Researcher: The target is an HTH domain-containing protein, with this sequence: MNIYEHLLPGKENALTPEYLATKYHFSSVRMLQKQIEAERKAGKVILSSTTPPGGYYLPAAGDTMEIRKFIRTLENRGENTLKILESARELLKELEEQ

The starting binder is an antibody Fv: VH: EVQLVQSGAEVKKPGASVKVSCKASGYTFTDSLIHWVRQAPGQGLEWIGYIHTKYGYTTYRRKFQGRVTMTADTSTSTVYMELSSLRSEDTAVYYCARLDFYDEDSKLDYWGQGTLVTVSS VL: DVQVTQSPSSLSASVGDRVTITCRSSQSSSSVDNVQWLSWYLHKPGKAPQLLIYEDDKRASGVPDRFSGSGSGTDFTLTISSLQPEDFATYYCQQQGQKYHTFGQGTKVEIK

The predicted pose of the binder on its target:
């Protein structure tokens, strides 16, 4: 089941993973979160809020700052992964040149 | 400590019903799903379904749909699984198992001791 | 309907051997239409099943590090790096979906 279709626009309408897992009878809250991750990887823009009540919501008019925050969070995760990769490549190169 | 204690062995005739209990202790009962799994003699494990102890919603494997009913009694921290229209192939050990619905992990971490149900004429 | 096929159905091994058991799901776990995890259980006669591995590759509390899970998509593996006498048991994989769960047929491991 795709959760994207059940989310609401606007941060004030965020739905918690607990609510969504209960309402749609998921086998656990953890499984609901894995579903959200899969939908994001499939290109669905699903925003998160950590301030109460918290949870997942869709972009609405005026949510440009929240979309920018979401983009930056993804960029930081990608940059950290690339830093780790570059460090490993540099070590390999140095060891091979000895 | 988390414990799941099941009711004792049952002997039933074909066509009857059986109701197995699973009493939970050592955790917040209403935070859990209780799953039921059985093993017939010489067979593997077979998942039957689960009940959410707080909200009472159930999910049953299709083959048991219409024959199984699970209920929860929060005042006694007990789940019941009732299987009707019993056949000889329903002879099995029935286990209950806990999943903490809100945990950061999705796992069946605690199991009851098992209840032997024998269906014979 | 997700089907889970486990192999081999049985095997015999000596203490210290590396043992590998495979599990195949009929549907990929990486699909948005089939979000799932795989878990592994140990089951001995007269005992309740014991969780070994959950969420594909996480060891349950108290499980020795000789047990490891791996795999993704449709193909998953339980590895016992150095078989011990207490590892004689039947092993089951379980597909854990959004609502429904399915056990594999089991693999009986016999110690020589």
């Amino acid at each position: 089941m795709n959760i994207y279709e059940h989310l609401l626009p606007g941060k004030e309408n965020a739905l918690t993973p607990e609510y969504l897992a209960t309402k749609y009878h998921f086998s656990s809250v953890r499984m609901l979160q894995k579903q959200i991750e899969a939908e994001r990887k499939a290109g669905k823009v699903i925003l998160s809020s950590t301030t109460p009540p918290g949870g997942y919501y869709l972009p609405a008019a005026g949510d440009t700052m929240e979309i920018r925050k979401f983009i930056r969070t993804l960029e930081n995760r990608g940059e950290n992964t690339l830093k780790i990769l570059e460090s490993a490549r540099e070590l390999l190169k140095e060891l091979e040149e000895q | 400590e988390v414990q799941l204690v099941q009711s004792g062995a049952e002997v039933k005739k074909p066509g009857a019903s059986v109701k197995v209990s699973c009493k939970a202790s050592g955790y917040t009962f209403t935070d859990s799903l209780i799953h039921w799994v059985r093993q017939a003699p010489g067979q593997g494990l077979e998942w039957i379904g689960y009940i959410h102890t707080k909200y009472g919603y159930t999910t049953y494997r299709r083959k048991f749909q219409g024959r199984v009913t699970m209920t929860a009694d929060t005042s006694t921290s007990t789940v019941y699984m009732e299987l009707s229209s019993l056949r000889s192939e329903d002879t099995a050990v029935y286990y209950c198992a806990r999943l903490d619905f809100y945990d950061e992990d999705s796992k069946l971490d605690y199991w009851g001791q098992g209840t032997l149900v024998t269906v014979s004429s | 309907d997700v089907q889970v096929t486990q192999s081999p159905s049985s095997l015999s091994a000596s203490v210290g051997d590396r043992v590998t058991i495979t599990c195949r799901s009929s549907q990929s776990s990486s699909s948005v239409d089939n979000v799932q995890w795989l878990s592994w259980y140990l089951h001995k006669p007269g005992k309740a099943p014991q969780l070994l591995i959950y969420e594909d590759d996480k060891r349950a509390s108290g499980v020795p590090d000789r047990f490891s899970g791996s795999g993704s998509g449709t193909d998953f593996t339980l590895t016992i790096s150095s078989l011990q006498p207490e590892d004689f048991a039947t092993y089951y994989c379980q597909q854990q979906g959004q609502k429904y769960h399915t056990f594999g047929q089991g693999t009986k491991v016999e110690i020589k």

How does it sit on the target?

Modeller: All structures and binding outcomes here are computed, with no experiment behind them. H: and L: mark the binder's heavy and light chains, unprefixed residues are the target's, and numbering is sequential along each chain.

The Fv covers the loop from His25 to Ser28 and its flanking helices. In CDR-H3, H:Phe101 lies against Ala21, Ser27, Ser28 and Val29, while the CDR-H2 tyrosines meet Thr22, His25 and Ser27. CDR-L1 follows the helix from Arg30 to Glu39, and L:Glu55 forms a salt bridge with Arg30.

Researcher: Does the variant with H:Phe101Pro and L:Gly97Ile outperform the starting design?

Modeller: No, it is predicted to underperform. In the parent, H:Phe101 makes a backbone hydrogen bond with Val29, and L:Gly97 makes one with Ser27. The variant cannot be placed reliably. Proline lacks both an aromatic ring and a backbone NH, and isoleucine may crowd the glycine's site, so either swap could be responsible.

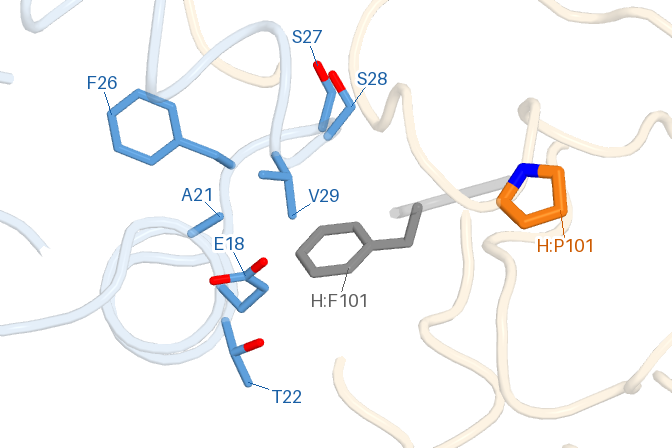
H:Phe101Pro laid onto the parent's pose, with the old side chain gray, the new one orange, and target residues including Ala21, Ser27 and Val29 blue. In every panel, a dashed line is a polar contact in that particular model; only those that persist from model to model count as bonds in the text.

Researcher: Does H:Ser106Tyr hurt binding?

Modeller: Yes, it hurts predicted binding. This CDR-H3 serine hydrogen-bonds to Ser28 and rests against Arg30. With tyrosine, no dependable pose emerges, perhaps because the ring needs more room than the site offers.

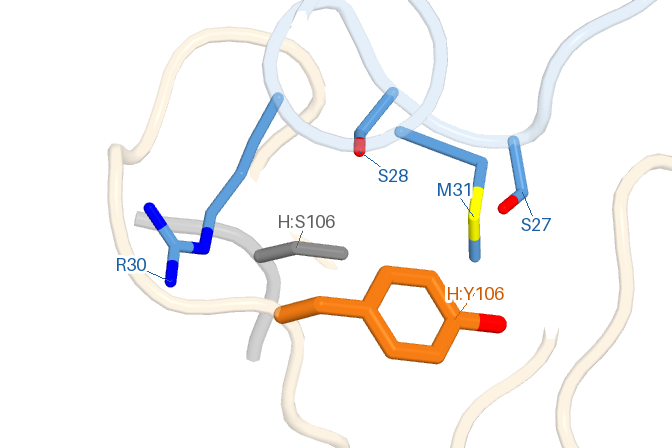
H:Ser106Tyr beside target Ser28, Arg30 and Met31.

Researcher: What do H:Leu33Thr and H:Glu104Lys together do to affinity?

Modeller: They raise predicted affinity, and this variant becomes the parent. In CDR-H1, threonine keeps leucine's contact with Ser27 and adds a hydrogen bond to its backbone. H:Tyr50 also gains a bond to that backbone, while L:Gly97 and L:Gln98 lose their bonds to Ser27. H:Lys104 bonds to Arg30 through its backbone, just as the glutamate does. A small hydroxyl side chain plausibly suits the polar loop, but neither swap can be credited alone.

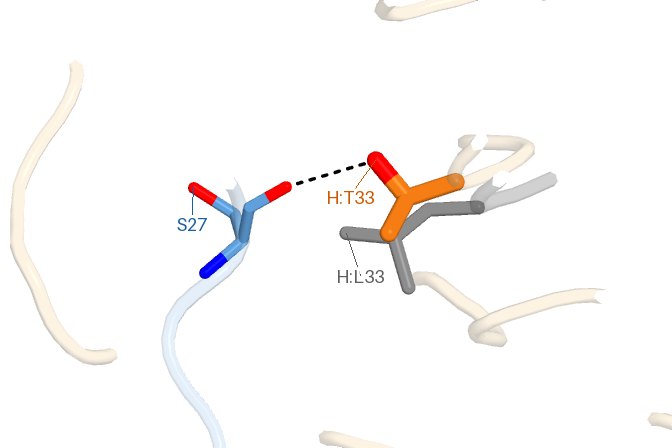
H:Leu33Thr beside target Ser27.

Researcher: Does H:Tyr55Arg weaken the interaction?

Modeller: Yes, it weakens the modelled interaction. Both side chains lie against Thr22 from CDR-H2, so the contacts don't explain the loss. A flat ring may cover threonine better than a flexible, charged chain.

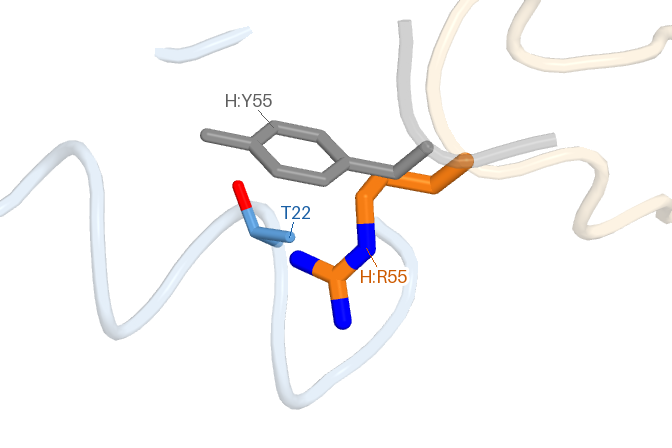
H:Tyr55Arg beside target Thr22.

Researcher: Is it fair to say that H:Phe101Leu with L:Gln98Asn outperforms the parent?

Modeller: No, it is predicted to fall far short. In the parent, H:Phe101 spans the loop and both adjoining helices, while L:Gln98 in CDR-L3 touches Phe26 and bonds to the backbone of Met1. The variant has no trustworthy pose. Both replacements are smaller and may lack the reach, though their effects cannot be separated.

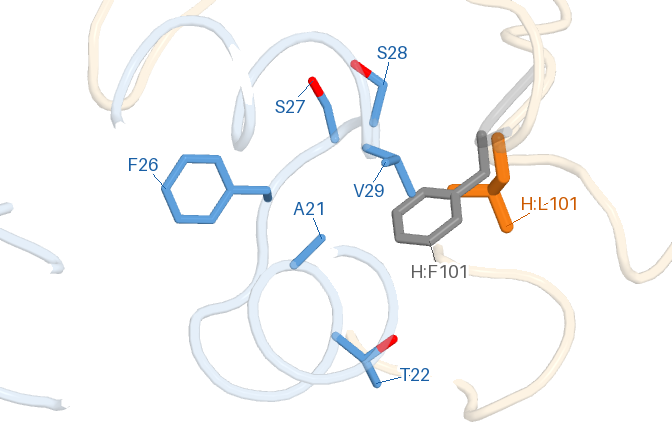
H:Phe101Leu laid onto the parent's pose, near target Ala21, Ser27, Ser28 and Val29.

Researcher: Is H:Leu99Tyr harmful to binding?

Modeller: Yes, computed binding suffers. This CDR-H3 leucine sits against Ser28, and so does the tyrosine. That contact leaves the drop unexplained, although the larger, more polar ring may fit less comfortably.

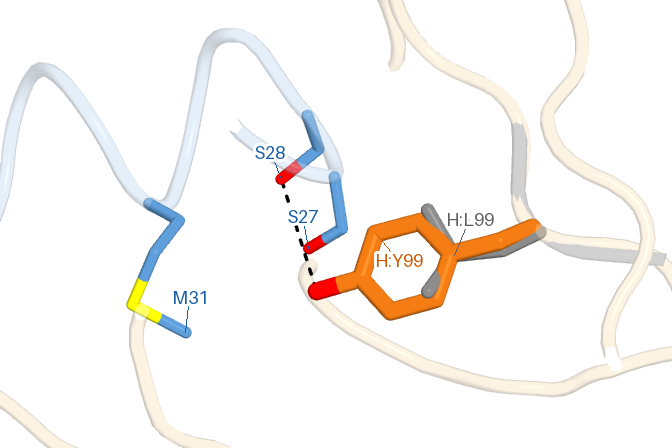
H:Leu99Tyr with target Ser27, Ser28 and Met31.

Researcher: What does H:Tyr50His do to affinity?

Modeller: It leaves predicted affinity about the same, so the parent keeps tyrosine. Histidine still touches Ser27 from CDR-H2 but loses the hydrogen bonds to the backbones of His25 and Ser27, and H:Thr33 stops packing against Ser27. Meanwhile, L:Gln98 gains bonds to Ser27 and Gln35, which may compensate.

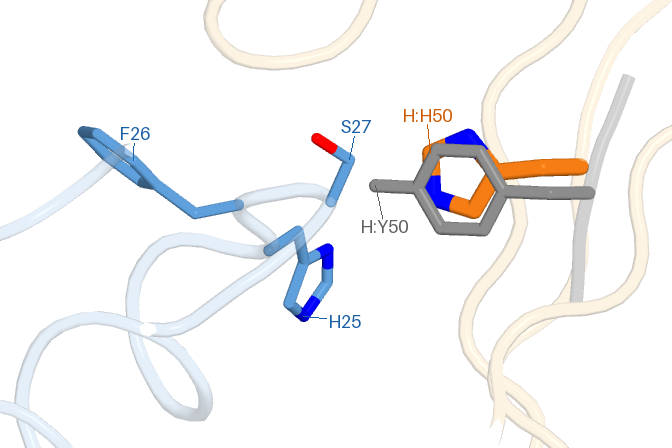
H:Tyr50His with target His25, Phe26 and Ser27.

Researcher: Does H:Phe101Arg loosen the binder's hold?

Modeller: Yes, the predicted interaction is much weaker. Phenylalanine packs between Ala21 and Val29 and across both loop serines, whereas the arginine variant finds no reliable placement. This single swap suggests that the partly nonpolar patch suits a hydrophobic ring far better than a charge.

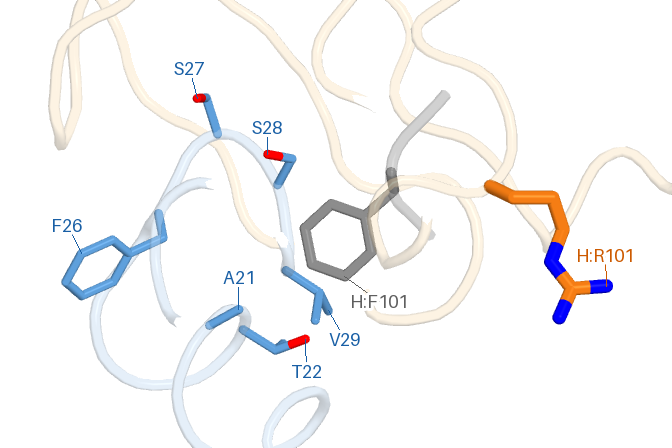
H:Phe101Arg among target Ala21, Ser27, Ser28 and Val29.

Researcher: Does the L:Gln36Ser variant bind better than the parent?

Modeller: Yes, it is predicted to, and it becomes the new parent. This CDR-L1 position bonds to Lys34 through its backbone with either side chain, and L:Gln98 loses its bond to Met1. Those contacts don't account for the gain. Serine may simply supply the same bond with less side chain to accommodate.

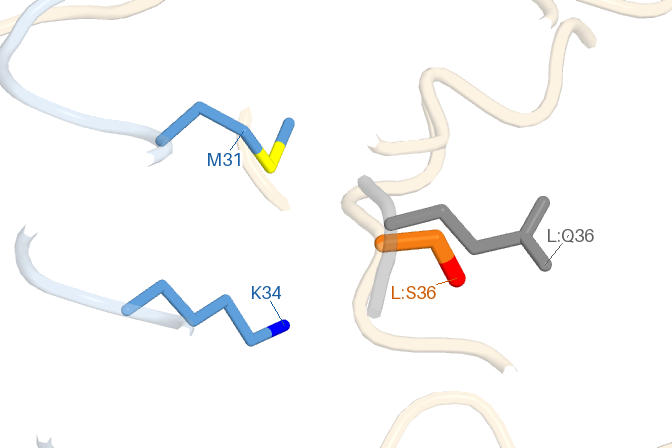
L:Gln36Ser near target Met31 and Lys34.

Researcher: Does H:Tyr57Thr hurt binding?

Modeller: Yes, modelled binding declines. The CDR-H2 tyrosine lies against Thr22 and His25 and bonds to the backbone of Phe26, while threonine only grazes Thr22. New hydrogen bonds link H:Thr58 and H:Thr59 to His25, and H:Ser106 to Ser28, but they apparently cannot replace the ring's reach and surface.

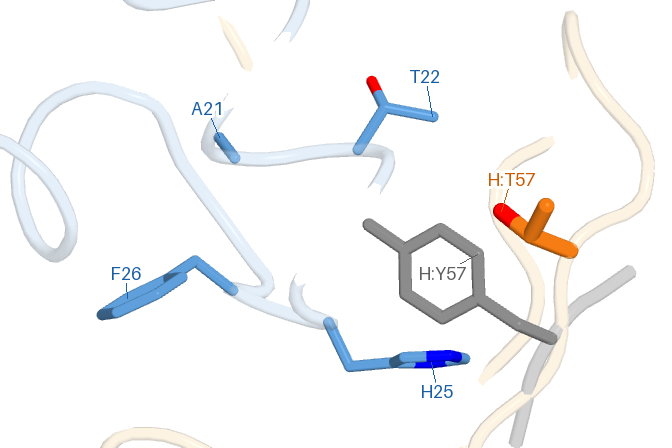
H:Tyr57Thr with target Thr22, His25 and Phe26.

Researcher: How does H:Asp105Tyr affect affinity?

Modeller: It raises computed affinity and is carried into the parent. The CDR-H3 aspartate has no consistent target contact, and tyrosine only brushes Arg30, too little to explain the gain. The ring might help shape the binder's loop.

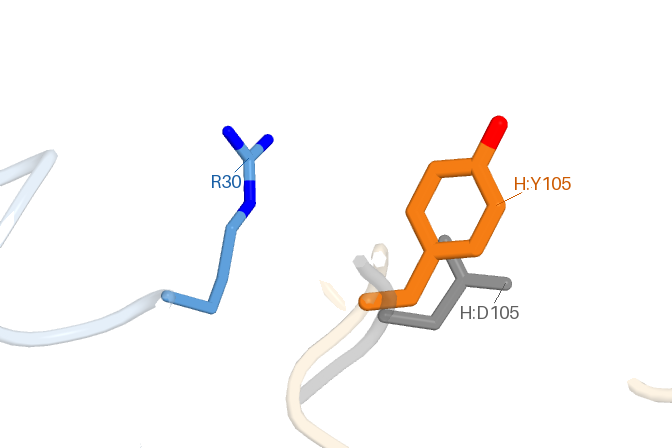
H:Asp105Tyr near target Arg30.

Researcher: Does L:His101Gln weaken the interaction?

Modeller: No, the predicted interaction is essentially unaffected, and histidine stays. Either residue at this CDR-L3 position only skims Ser27, so little seems to depend on the choice between them.

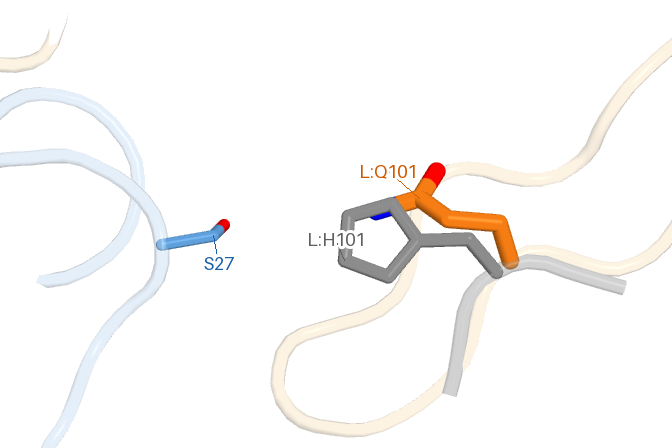
L:His101Gln near target Ser27.

Researcher: Does the H:Leu99Glu variant outperform the parent?

Modeller: No, it is predicted to underperform by a wide margin. Leucine rests against Ser28, whereas glutamate leaves the pose uncertain. Drawing a carboxylate away from water is probably costly here. Together with the tyrosine result, this points to a preference for a medium-sized nonpolar side chain.

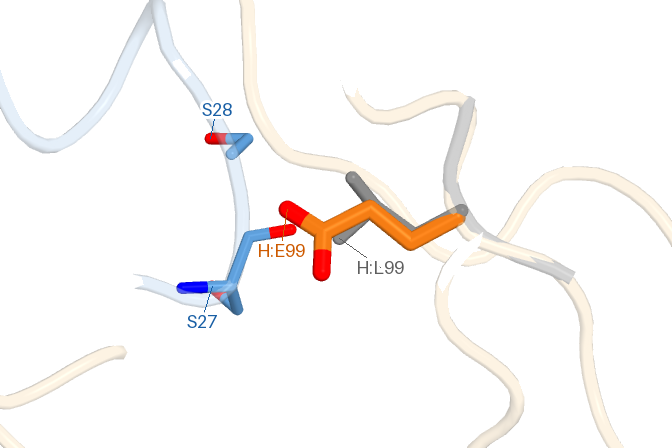
H:Leu99Glu laid onto the parent's pose, beside target Ser27 and Ser28.

Researcher: Does binding suffer with H:Tyr105Ile?

Modeller: Yes, predicted binding drops sharply. Tyrosine's glancing touch on Arg30 gives way to no steady contact, a small change for so large a loss. Since tyrosine beats both aspartate and isoleucine, hydrophobicity alone seems insufficient, and a beta-branched residue may disturb CDR-H3.

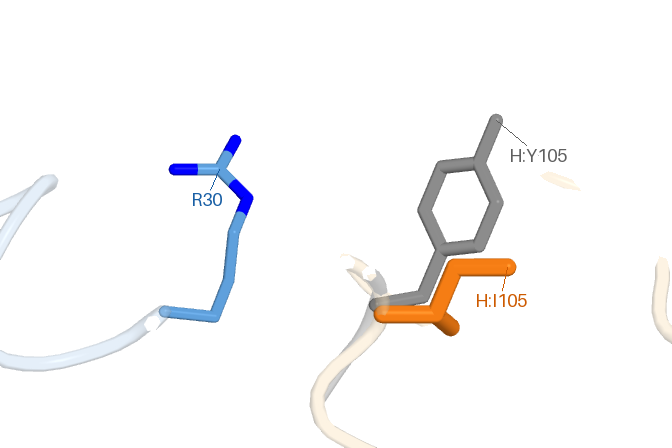
H:Tyr105Ile near target Arg30.

Researcher: What do H:Leu99Ser and L:Trp37Tyr do to affinity?

Modeller: They greatly reduce expected affinity. In the parent, H:Leu99 meets Ser28, and L:Trp37 in CDR-L1 spreads across Arg30, Met31 and Lys34. The variant's placement is too uncertain to assign contacts. Both swaps remove nonpolar surface, and either or both could cause the loss.

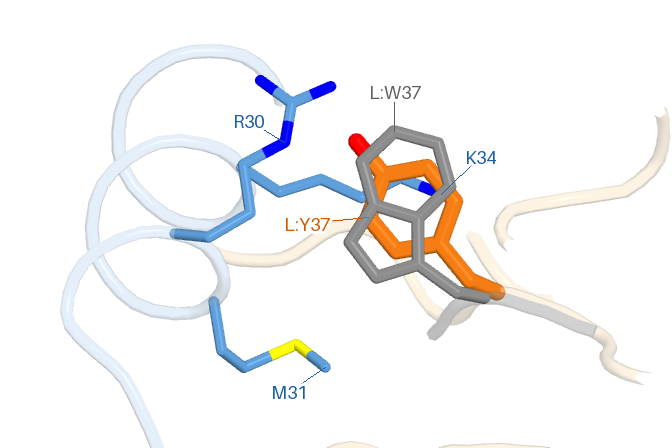
L:Trp37Tyr laid onto the parent's pose, with target Arg30, Met31 and Lys34.

Researcher: Which design comes out best overall?

Modeller: The one carrying H:Leu33Thr, H:Glu104Lys, H:Asp105Tyr and L:Gln36Ser. It is predicted to bind far better than the start, with moderate confidence in its interface. Its sequence is: VH: EVQLVQSGAEVKKPGASVKVSCKASGYTFTDSTIHWVRQAPGQGLEWIGYIHTKYGYTTYRRKFQGRVTMTADTSTSTVYMELSSLRSEDTAVYYCARLDFYDKYSKLDYWGQGTLVTVSS VL: DVQVTQSPSSLSASVGDRVTITCRSSQSSSSVDNVSWLSWYLHKPGKAPQLLIYEDDKRASGVPDRFSGSGSGTDFTLTISSLQPEDFATYYCQQQGQKYHTFGQGTKVEIK

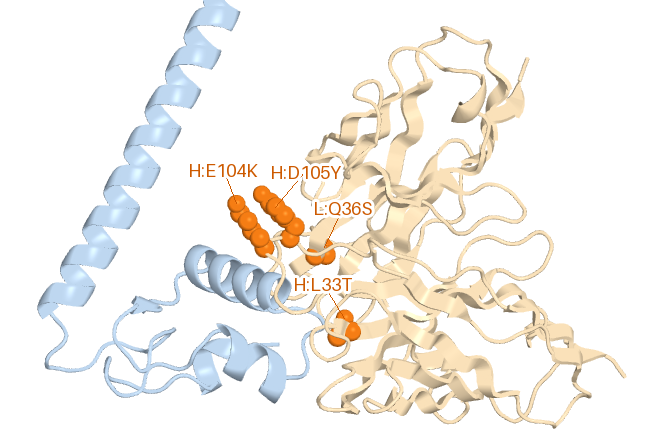
The whole final complex, with the target pale blue, the binder pale orange, and side chains that differ from the start as orange spheres.

Researcher: What does this target want from a binder?

Modeller: The predictions favor aromatic packing around the His25 to Ser28 loop, with hydrogen bonds to its backbone. That means H:Phe101 against Ala21 and Val29, H:Tyr55 and H:Tyr57 over Thr22, the nonpolar H:Leu99 at Ser28, and the small H:Ser106 beside Arg30. H:Thr33 bonds to the loop, though its benefit is seen only alongside H:Lys104, and H:Tyr50 can give way to histidine.

Along the following helix, they favor the small L:Ser36 and the aromatic H:Tyr105, for reasons the contacts leave open. The best design also keeps the broad ring of L:Trp37 and the L:Glu55 salt bridge, although no variant isolates either. The predictions disfavor charge in place of H:Tyr55, H:Leu99 or H:Phe101, a bulky ring in place of H:Leu99 or H:Ser106, and short, branched replacements for H:Tyr57 or H:Tyr105.